# Designing a minibinder for ribosome modulation factor

The target is ribosome modulation factor from Pseudomonadaceae.

Target sequence: MTHSEKDQHWSLESLTKAYQQGYMAGLAGHSSQTQPFDASVPAAAWEAGWVDGEGQRRLSEEKLNRTPAADNPSANRKRA

Starting binder sequence: SLEGFTKDEREFLGRIYKVQHLMIEEQEDEFSPEKIEELKRKADEKSEKIIAEFKEEYGLKSPEVRLALFTKLIQLAPELIAAAA

Modelled complex:
Amino acid sequence: MTHSEKDQHWSLESLTKAYQQGYMAGLAGHSSQTQPFDASVPAAAWEAGWVDGEGQRRLSEEKLNRTPAADNPSANRKRA
Amino acid sequence: SLEGFTKDEREFLGRIYKVQHLMIEEQEDEFSPEKIEELKRKADEKSEKIIAEFKEEYGLKSPEVRLALFTKLIQLAPELIAAAA
């Protein structure tokens, strides 16, 4: 064990960004196993976001009859 | 308590609690196990009050509200840790 992991101060900004990254991954349909963090705190923040994004994706799919990308007229706006 | 919350809301909130608890558990070299559990309980208690206020004022469905709530809640852990140090 090294002190560098325990000496890091998890900033609110970094954890909020981890949450947002997870949200985008869940919304995009990526597996929760794509979680990019080695440390447990930012990993948990990412996972919290992922669950929310995945939930939003599922709601969108239910409205679009299981074709979440194919029938969306705004798909061109999401190419960036 | 999570009375009156949907399954989705309970999962979201439970995930925030997990983040807070992990942050507090990282302090196990600085605090006794009993103190760690006390900090977790204080974090839960303070979180419940904030969550109730947010749900009453804004609801918990909007992604923007959830991000704001996440941010406000996770700051409780470092505040409690600093106050206990």

All structures and binding changes here come from computer prediction and scoring, not from experiments.

## Leu22Val

Binder Leu22, in helix 1, rests against target Ser40 and Val41. What happens when it is shortened to valine?

The variant ranks worse, so the starting design stays. Valine keeps both partners, while binder Met23 picks up target Trp10 and binder Glu11 leaves target Val51. Leucine's longer reach or greater liking for helices may explain the difference.

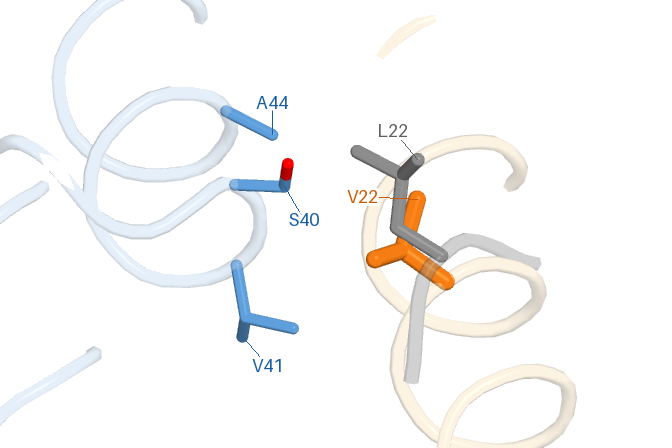
Leu22Val beside target Ser40, Val41 and Ala44, with the old side chain gray, the new one orange and target residues blue. Dashes in these pictures mark polar contacts in a single prediction; the discussion ignores those that don't recur across predictions.

## Phe70Asn and Ile74His

In binder helix 3, Phe70 lies against target Leu15, Tyr19, Ala45 and Ala48, and Ile74 against target Leu12 and Leu15. How does this patch respond to polar replacements?

The pair is inferior by the score and is dropped. Asn70 retains only Tyr19, and His74 merely grazes the target. Polar groups probably cover this greasy surface poorly, though either mutation could be responsible.

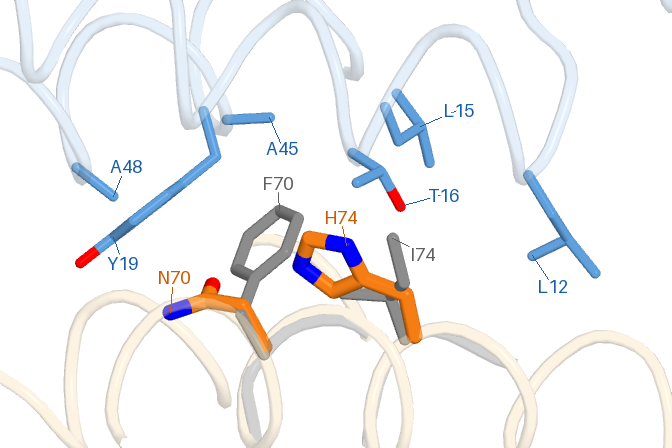
Phe70Asn and Ile74His with target Leu12, Leu15, Tyr19, Ala45 and Ala48.

## Asp29Gln and Thr71Leu

Binder Asp29, in helix 1, only brushes target Lys6, while Thr71, in helix 3, hydrogen-bonds to target Thr16. What comes of trading a charge for an amide and a hydroxyl for hydrocarbon?

This step is predicted to boost binding and becomes the best design so far. Gln29 has no lasting contact, and Leu71 lightly touches target Leu12 and Thr16. The contacts do not explain the gain, but the hydrogen bond appears dispensable.

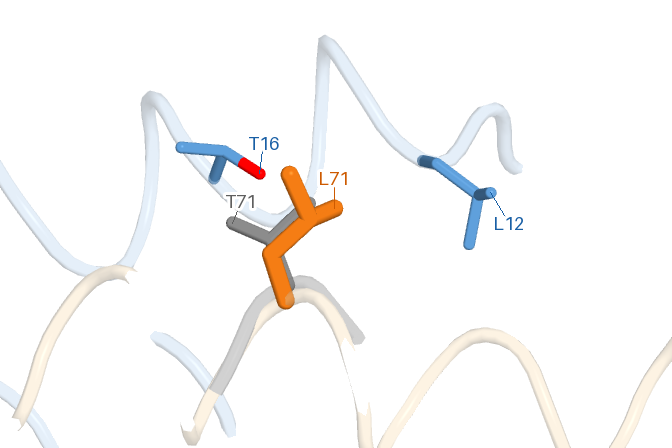
Thr71Leu near target Leu12 and Thr16.

## Glu26Ser

Binder Glu26, in helix 1, forms a hydrogen bond with Trp10 in a target loop. Can serine do the same job?

The variant ranks far worse and is set aside. Ser26 hardly reaches Trp10, and the bond is gone. Glutamate's length and its ability to accept hydrogen bonds probably both count.

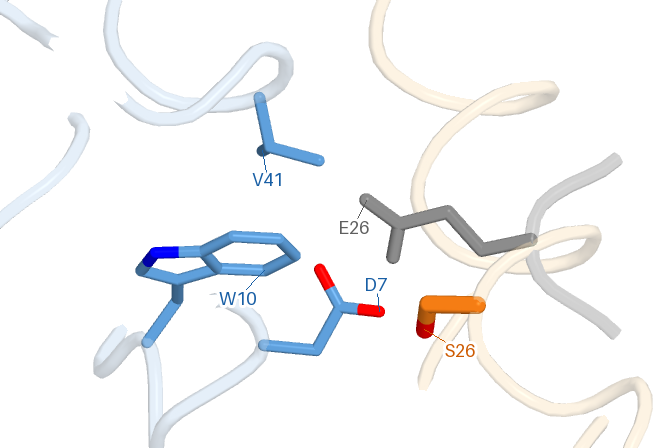
Glu26Ser with target Asp7, Trp10 and Val41.

## Met23Ser

Binder Met23, one helical turn earlier, leans on target Val41. What does a small polar residue do here?

Predicted binding diminishes sharply, and methionine stays. The variant cannot be placed on the target with confidence, so its contacts are unknown. Serine plausibly leaves a gap where methionine covers nonpolar surface.

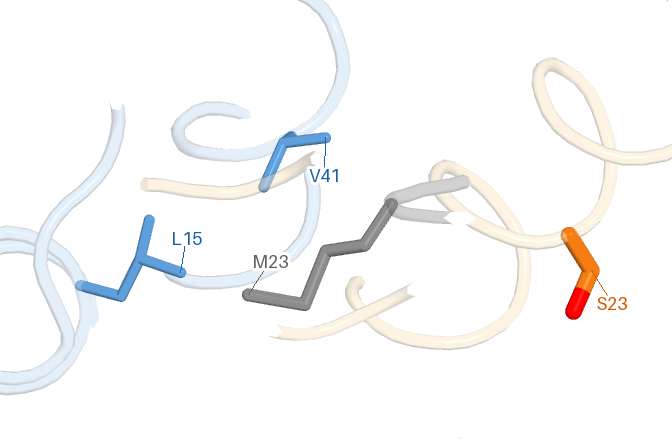
Met23Ser laid onto the earlier design's pose, near target Leu15 and Val41.

## Val19Trp

Binder Val19, in helix 1, sits against target Ala44 and Ala45. How does tryptophan fare opposite these alanines?

It is far inferior by the score and is discarded. No reliable arrangement of the complex emerges. Alanines let helices approach closely, so a bulky indole ring probably has nowhere to go.

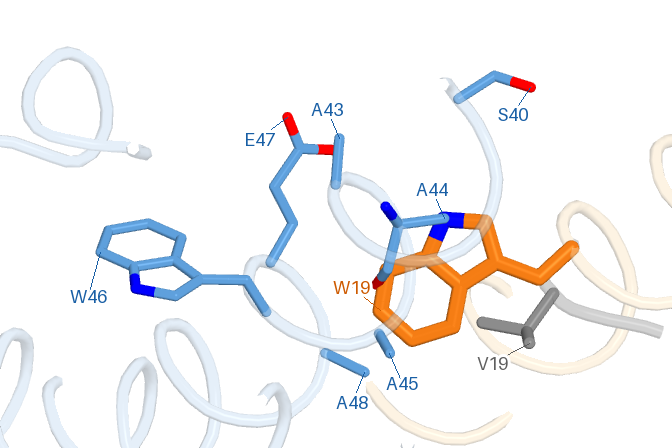
Val19Trp laid onto the earlier design's pose, with target residues including Ala44, Ala45 and Ala48.

## Val19Asn and Phe70Leu

Binder Val19 meets target Ala44 and Ala45, and binder Phe70 meets target Leu15, Tyr19 and Ala45. What if the first turns polar and the second loses its ring?

Together they rank far worse, and neither is kept. The binder's placement is again uncertain. Burying an amide against alanines could be costly, as could shrinking Phe70, but this step cannot separate the effects.

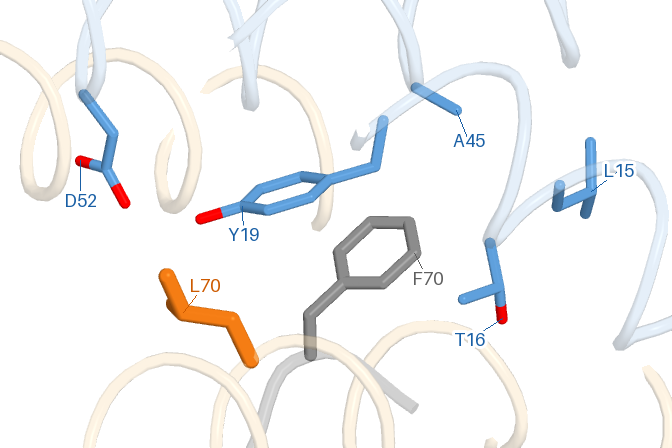
Phe70Leu laid onto the earlier design's pose, near target Leu15, Tyr19 and Ala45.

## Val19Ile and Glu26Trp

Isoleucine adds one carbon to binder Val19, opposite target Ala44 and Ala45, and tryptophan replaces binder Glu26, the hydrogen-bond partner of target Trp10. What does the added hydrophobic surface do?

A large loss of binding is predicted, leaving the best design so far unchanged. Ile19 keeps both alanines, and Trp26 lies against Trp10 without the bond. Binder Leu22 also loses target Ser40, and binder Asp8 approaches the like-charged target Asp52. The missing bond is a suspect, given Glu26Ser, but crowding at 19 may contribute.

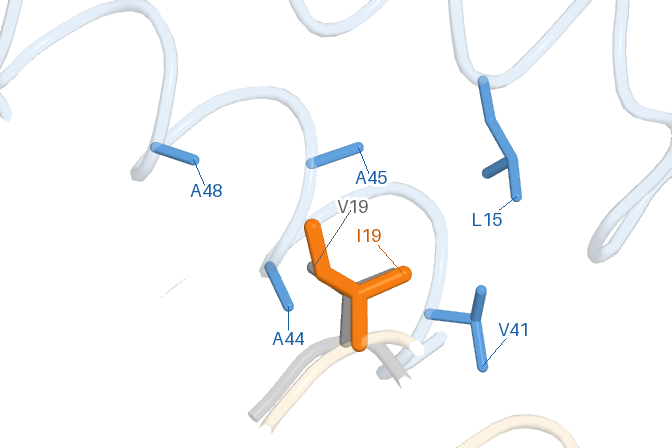
Val19Ile with target Val41, Ala44, Ala45 and Ala48.

## Met23Tyr

Binder Met23 contacts target Val41 with a slim, flexible chain. How does a rigid ring compare?

Tyrosine ranks worse and is not adopted, although it reaches target Trp10 and Leu15 as well as Val41. Binder Glu26 switches its hydrogen bond from Trp10 to target Ser40, and binder Asp8 nears target Asp52. The site may need a side chain that fills it without disturbing its neighbors.

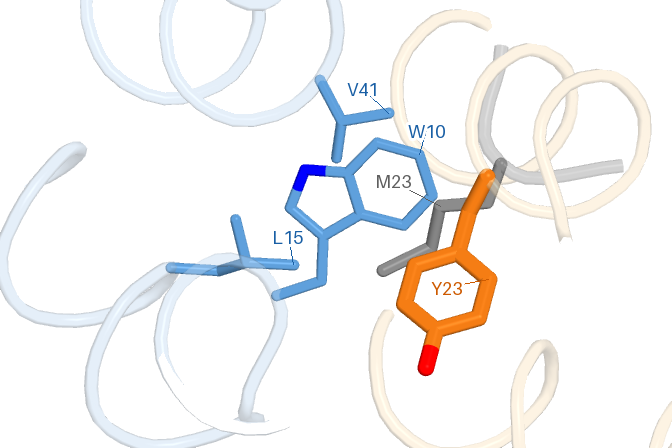
Met23Tyr among target Trp10, Leu15 and Val41.

## Arg15Val

Binder Arg15, in helix 1, stretches across target Ala48 and Val51, and in the starting design it also forms a salt bridge with target Glu47. What if a short nonpolar residue covers this spot?

By the score, valine is much inferior, so arginine remains. The prediction offers no trustworthy placement. Arginine probably supplies both a long stem for packing and a positive charge near target Glu47 and Asp52.

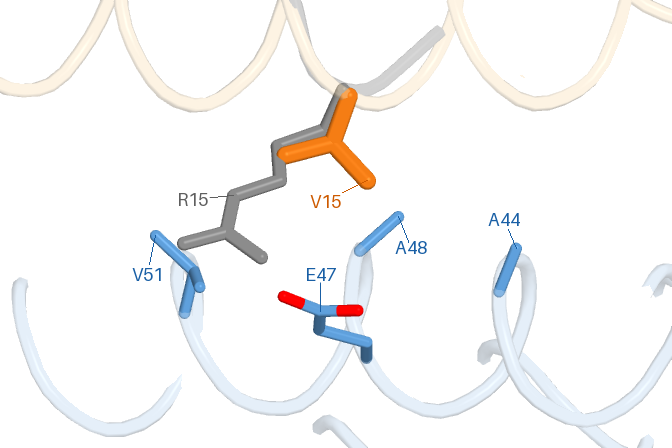
Arg15Val with target Ala44, Glu47, Ala48 and Val51.

## Gln75Val

Binder Gln75, in helix 3, touches target Leu12. How does valine do as a partner for that leucine?

The mutation is predicted to diminish binding and is left behind. Val75 makes no persistent contact, and binder Glu26 again trades target Trp10 for Ser40. Valine is likely too short to put its hydrophobicity to use.

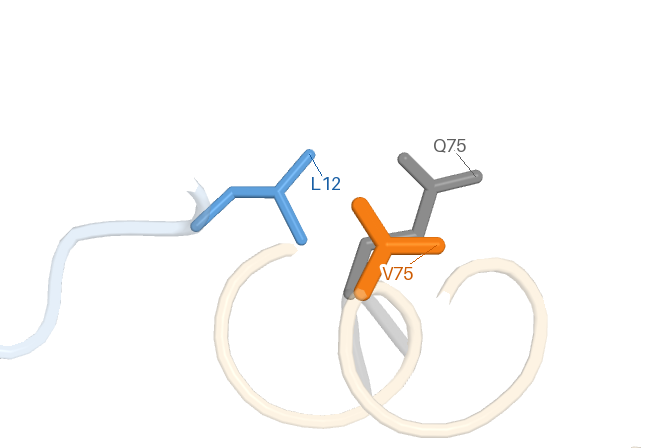
Gln75Val near target Leu12.

## Met23Phe and Phe70Ile

Binder Met23 rests on target Val41, and binder Phe70 on target Leu15, Tyr19 and Ala45. What follows when one gains a ring and the other loses one?

This combination ranks far worse and goes no further. No dependable complex is predicted. Both residues remain nonpolar, so shape is the likely issue, at either position or both.

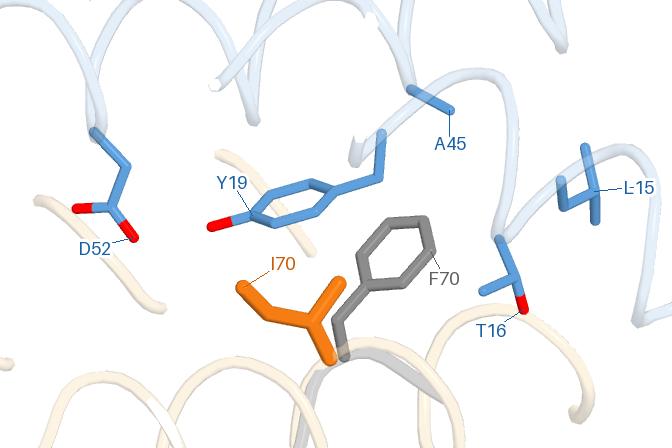
Phe70Ile with target Leu15, Tyr19 and Ala45.

## Leu71Val and Pro78Ile

In binder helix 3, Leu71 skims target Leu12 and Thr16, and Pro78 skims target Leu12. How do side chains that branch close to the backbone behave here?

The pair is superior by the score and becomes the best design so far. Val71 now nestles against Leu12 and Thr16, while Ile78 engages target Trp10 and Leu12. Closer nonpolar packing probably helps, and removing proline may steady the helix. Neither mutation can claim the credit alone.

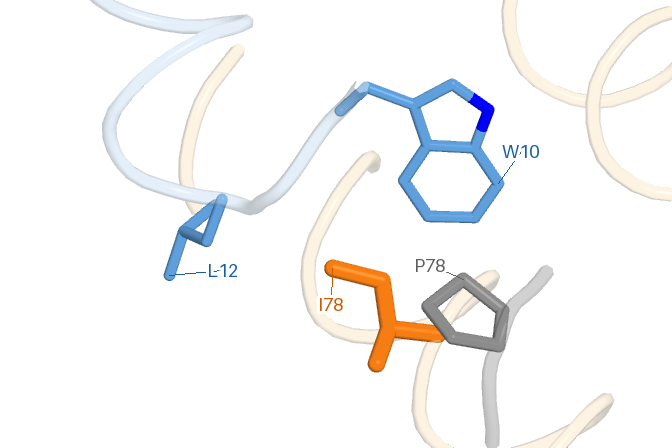
Pro78Ile beside target Trp10 and Leu12.

## Glu26Phe and Ile74His

Binder Glu26 hydrogen-bonds to target Trp10 and touches Val41, while binder Ile74 rests on target Leu12. What do rings bring to these positions?

Predicted binding falls steeply, and both are rejected. Phe26 contacts target Gln8, Trp10 and Val41 but cannot make the bond, and His74 scarcely meets Leu12. Binder Met23 and Ile78 also lose Trp10. The result fits a preference for glutamate at 26, though histidine may share the blame.

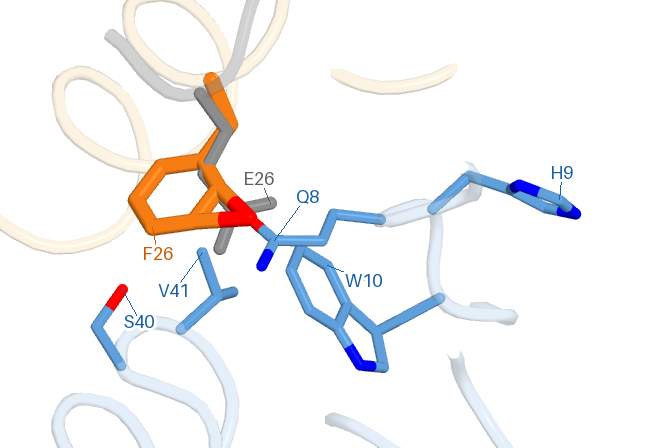
Glu26Phe with target Gln8, Trp10 and Val41.

## Phe12Leu

Binder Phe12, in helix 1, lies against target Tyr19 and Asp52. What happens with a smaller hydrophobic residue?

Leucine ranks better, giving a new best design so far. It keeps Asp52 and exchanges Tyr19 for target Ala48, while binder Arg66 gains a hydrogen bond to target Gln56. The smaller side chain may let nearby polar groups settle more favorably.

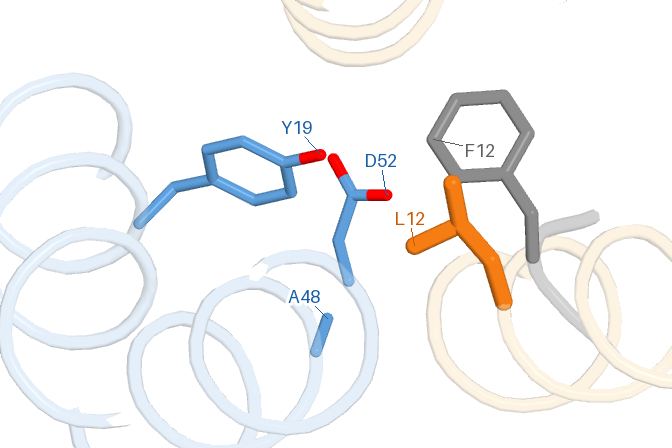
Phe12Leu among target Tyr19, Ala48 and Asp52.

## Leu12Phe and Ile78Ser

Binder Leu12 now touches target Ala48 and Asp52, and binder Ile78 covers target Trp10 and Leu12. What results from restoring phenylalanine while putting serine at 78?

The variant is inferior by the score, so leucine and isoleucine stay. Phe12 returns to target Tyr19, and Ser78 only brushes Trp10. Binder Arg66 loses its bond to target Gln56, and binder Asp8 gives up a salt bridge with target Arg58 and approaches Asp52. This agrees with the preference for leucine at 12, while serine's own share is uncertain.

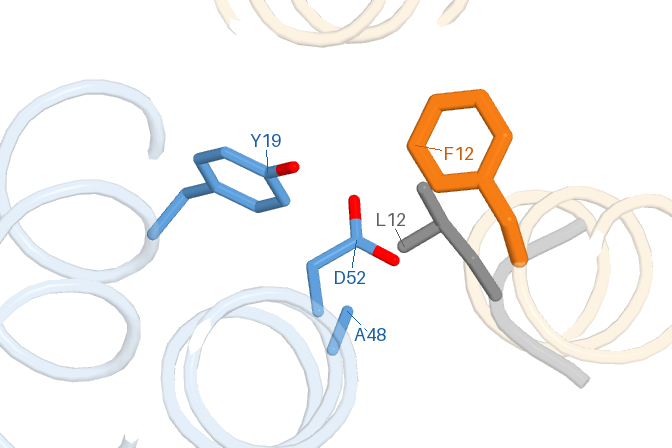
Leu12Phe with target Tyr19, Ala48 and Asp52.

## The resulting design

The best design overall comes from the Phe12Leu step and differs from the start by Phe12Leu, Asp29Gln, Thr71Val and Pro78Ile. It ranks far better than the starting design, and its interface is predicted with confidence.

Final binder sequence: SLEGFTKDERELLGRIYKVQHLMIEEQEQEFSPEKIEELKRKADEKSEKIIAEFKEEYGLKSPEVRLALFVKLIQLAIELIAAAA

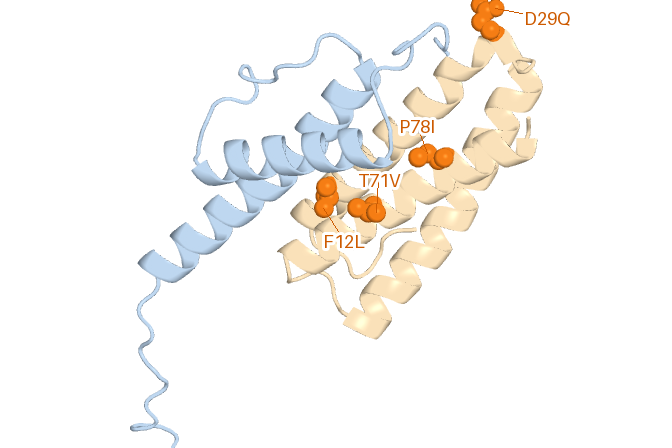
The final complex, with the target pale blue, the binder pale orange and side chains that differ from the start as orange spheres.

## What this target wants from a binder

The predictions favor closely fitted nonpolar packing from two helices. On binder helix 1, that means leucine at 12, compact valine at 19 against target Ala44 and Ala45, leucine at 22, and flexible methionine at 23 beside target Trp10 and Val41.

On binder helix 3, they favor Phe70 over target Leu15, Tyr19 and Ala45, with Val71, Ile74 and Ile78 around target Leu12, although these positions were only changed in pairs. Glutamine is preferred to valine at 75. Binder Pro63 and Leu67, which meet target Tyr23, Tyr19 and Gln20, remain untested.

Long polar side chains complete the modelled interface: binder Glu26 bonds to target Trp10, and binder Arg15 pairs with target Glu47. Binder Arg66 engages target Asp52 and Gln56, and binder Asp8 pairs with target Arg58, though neither binder residue was mutated.

The predictions argue against bulk at binder position 19, serine or a ring at 23, short side chains at 15, and giving up glutamate at 26. They also suggest keeping polar replacements away from 70 and 74. Touching more of the target is no guarantee of stronger predicted binding, especially when an existing hydrogen bond is displaced.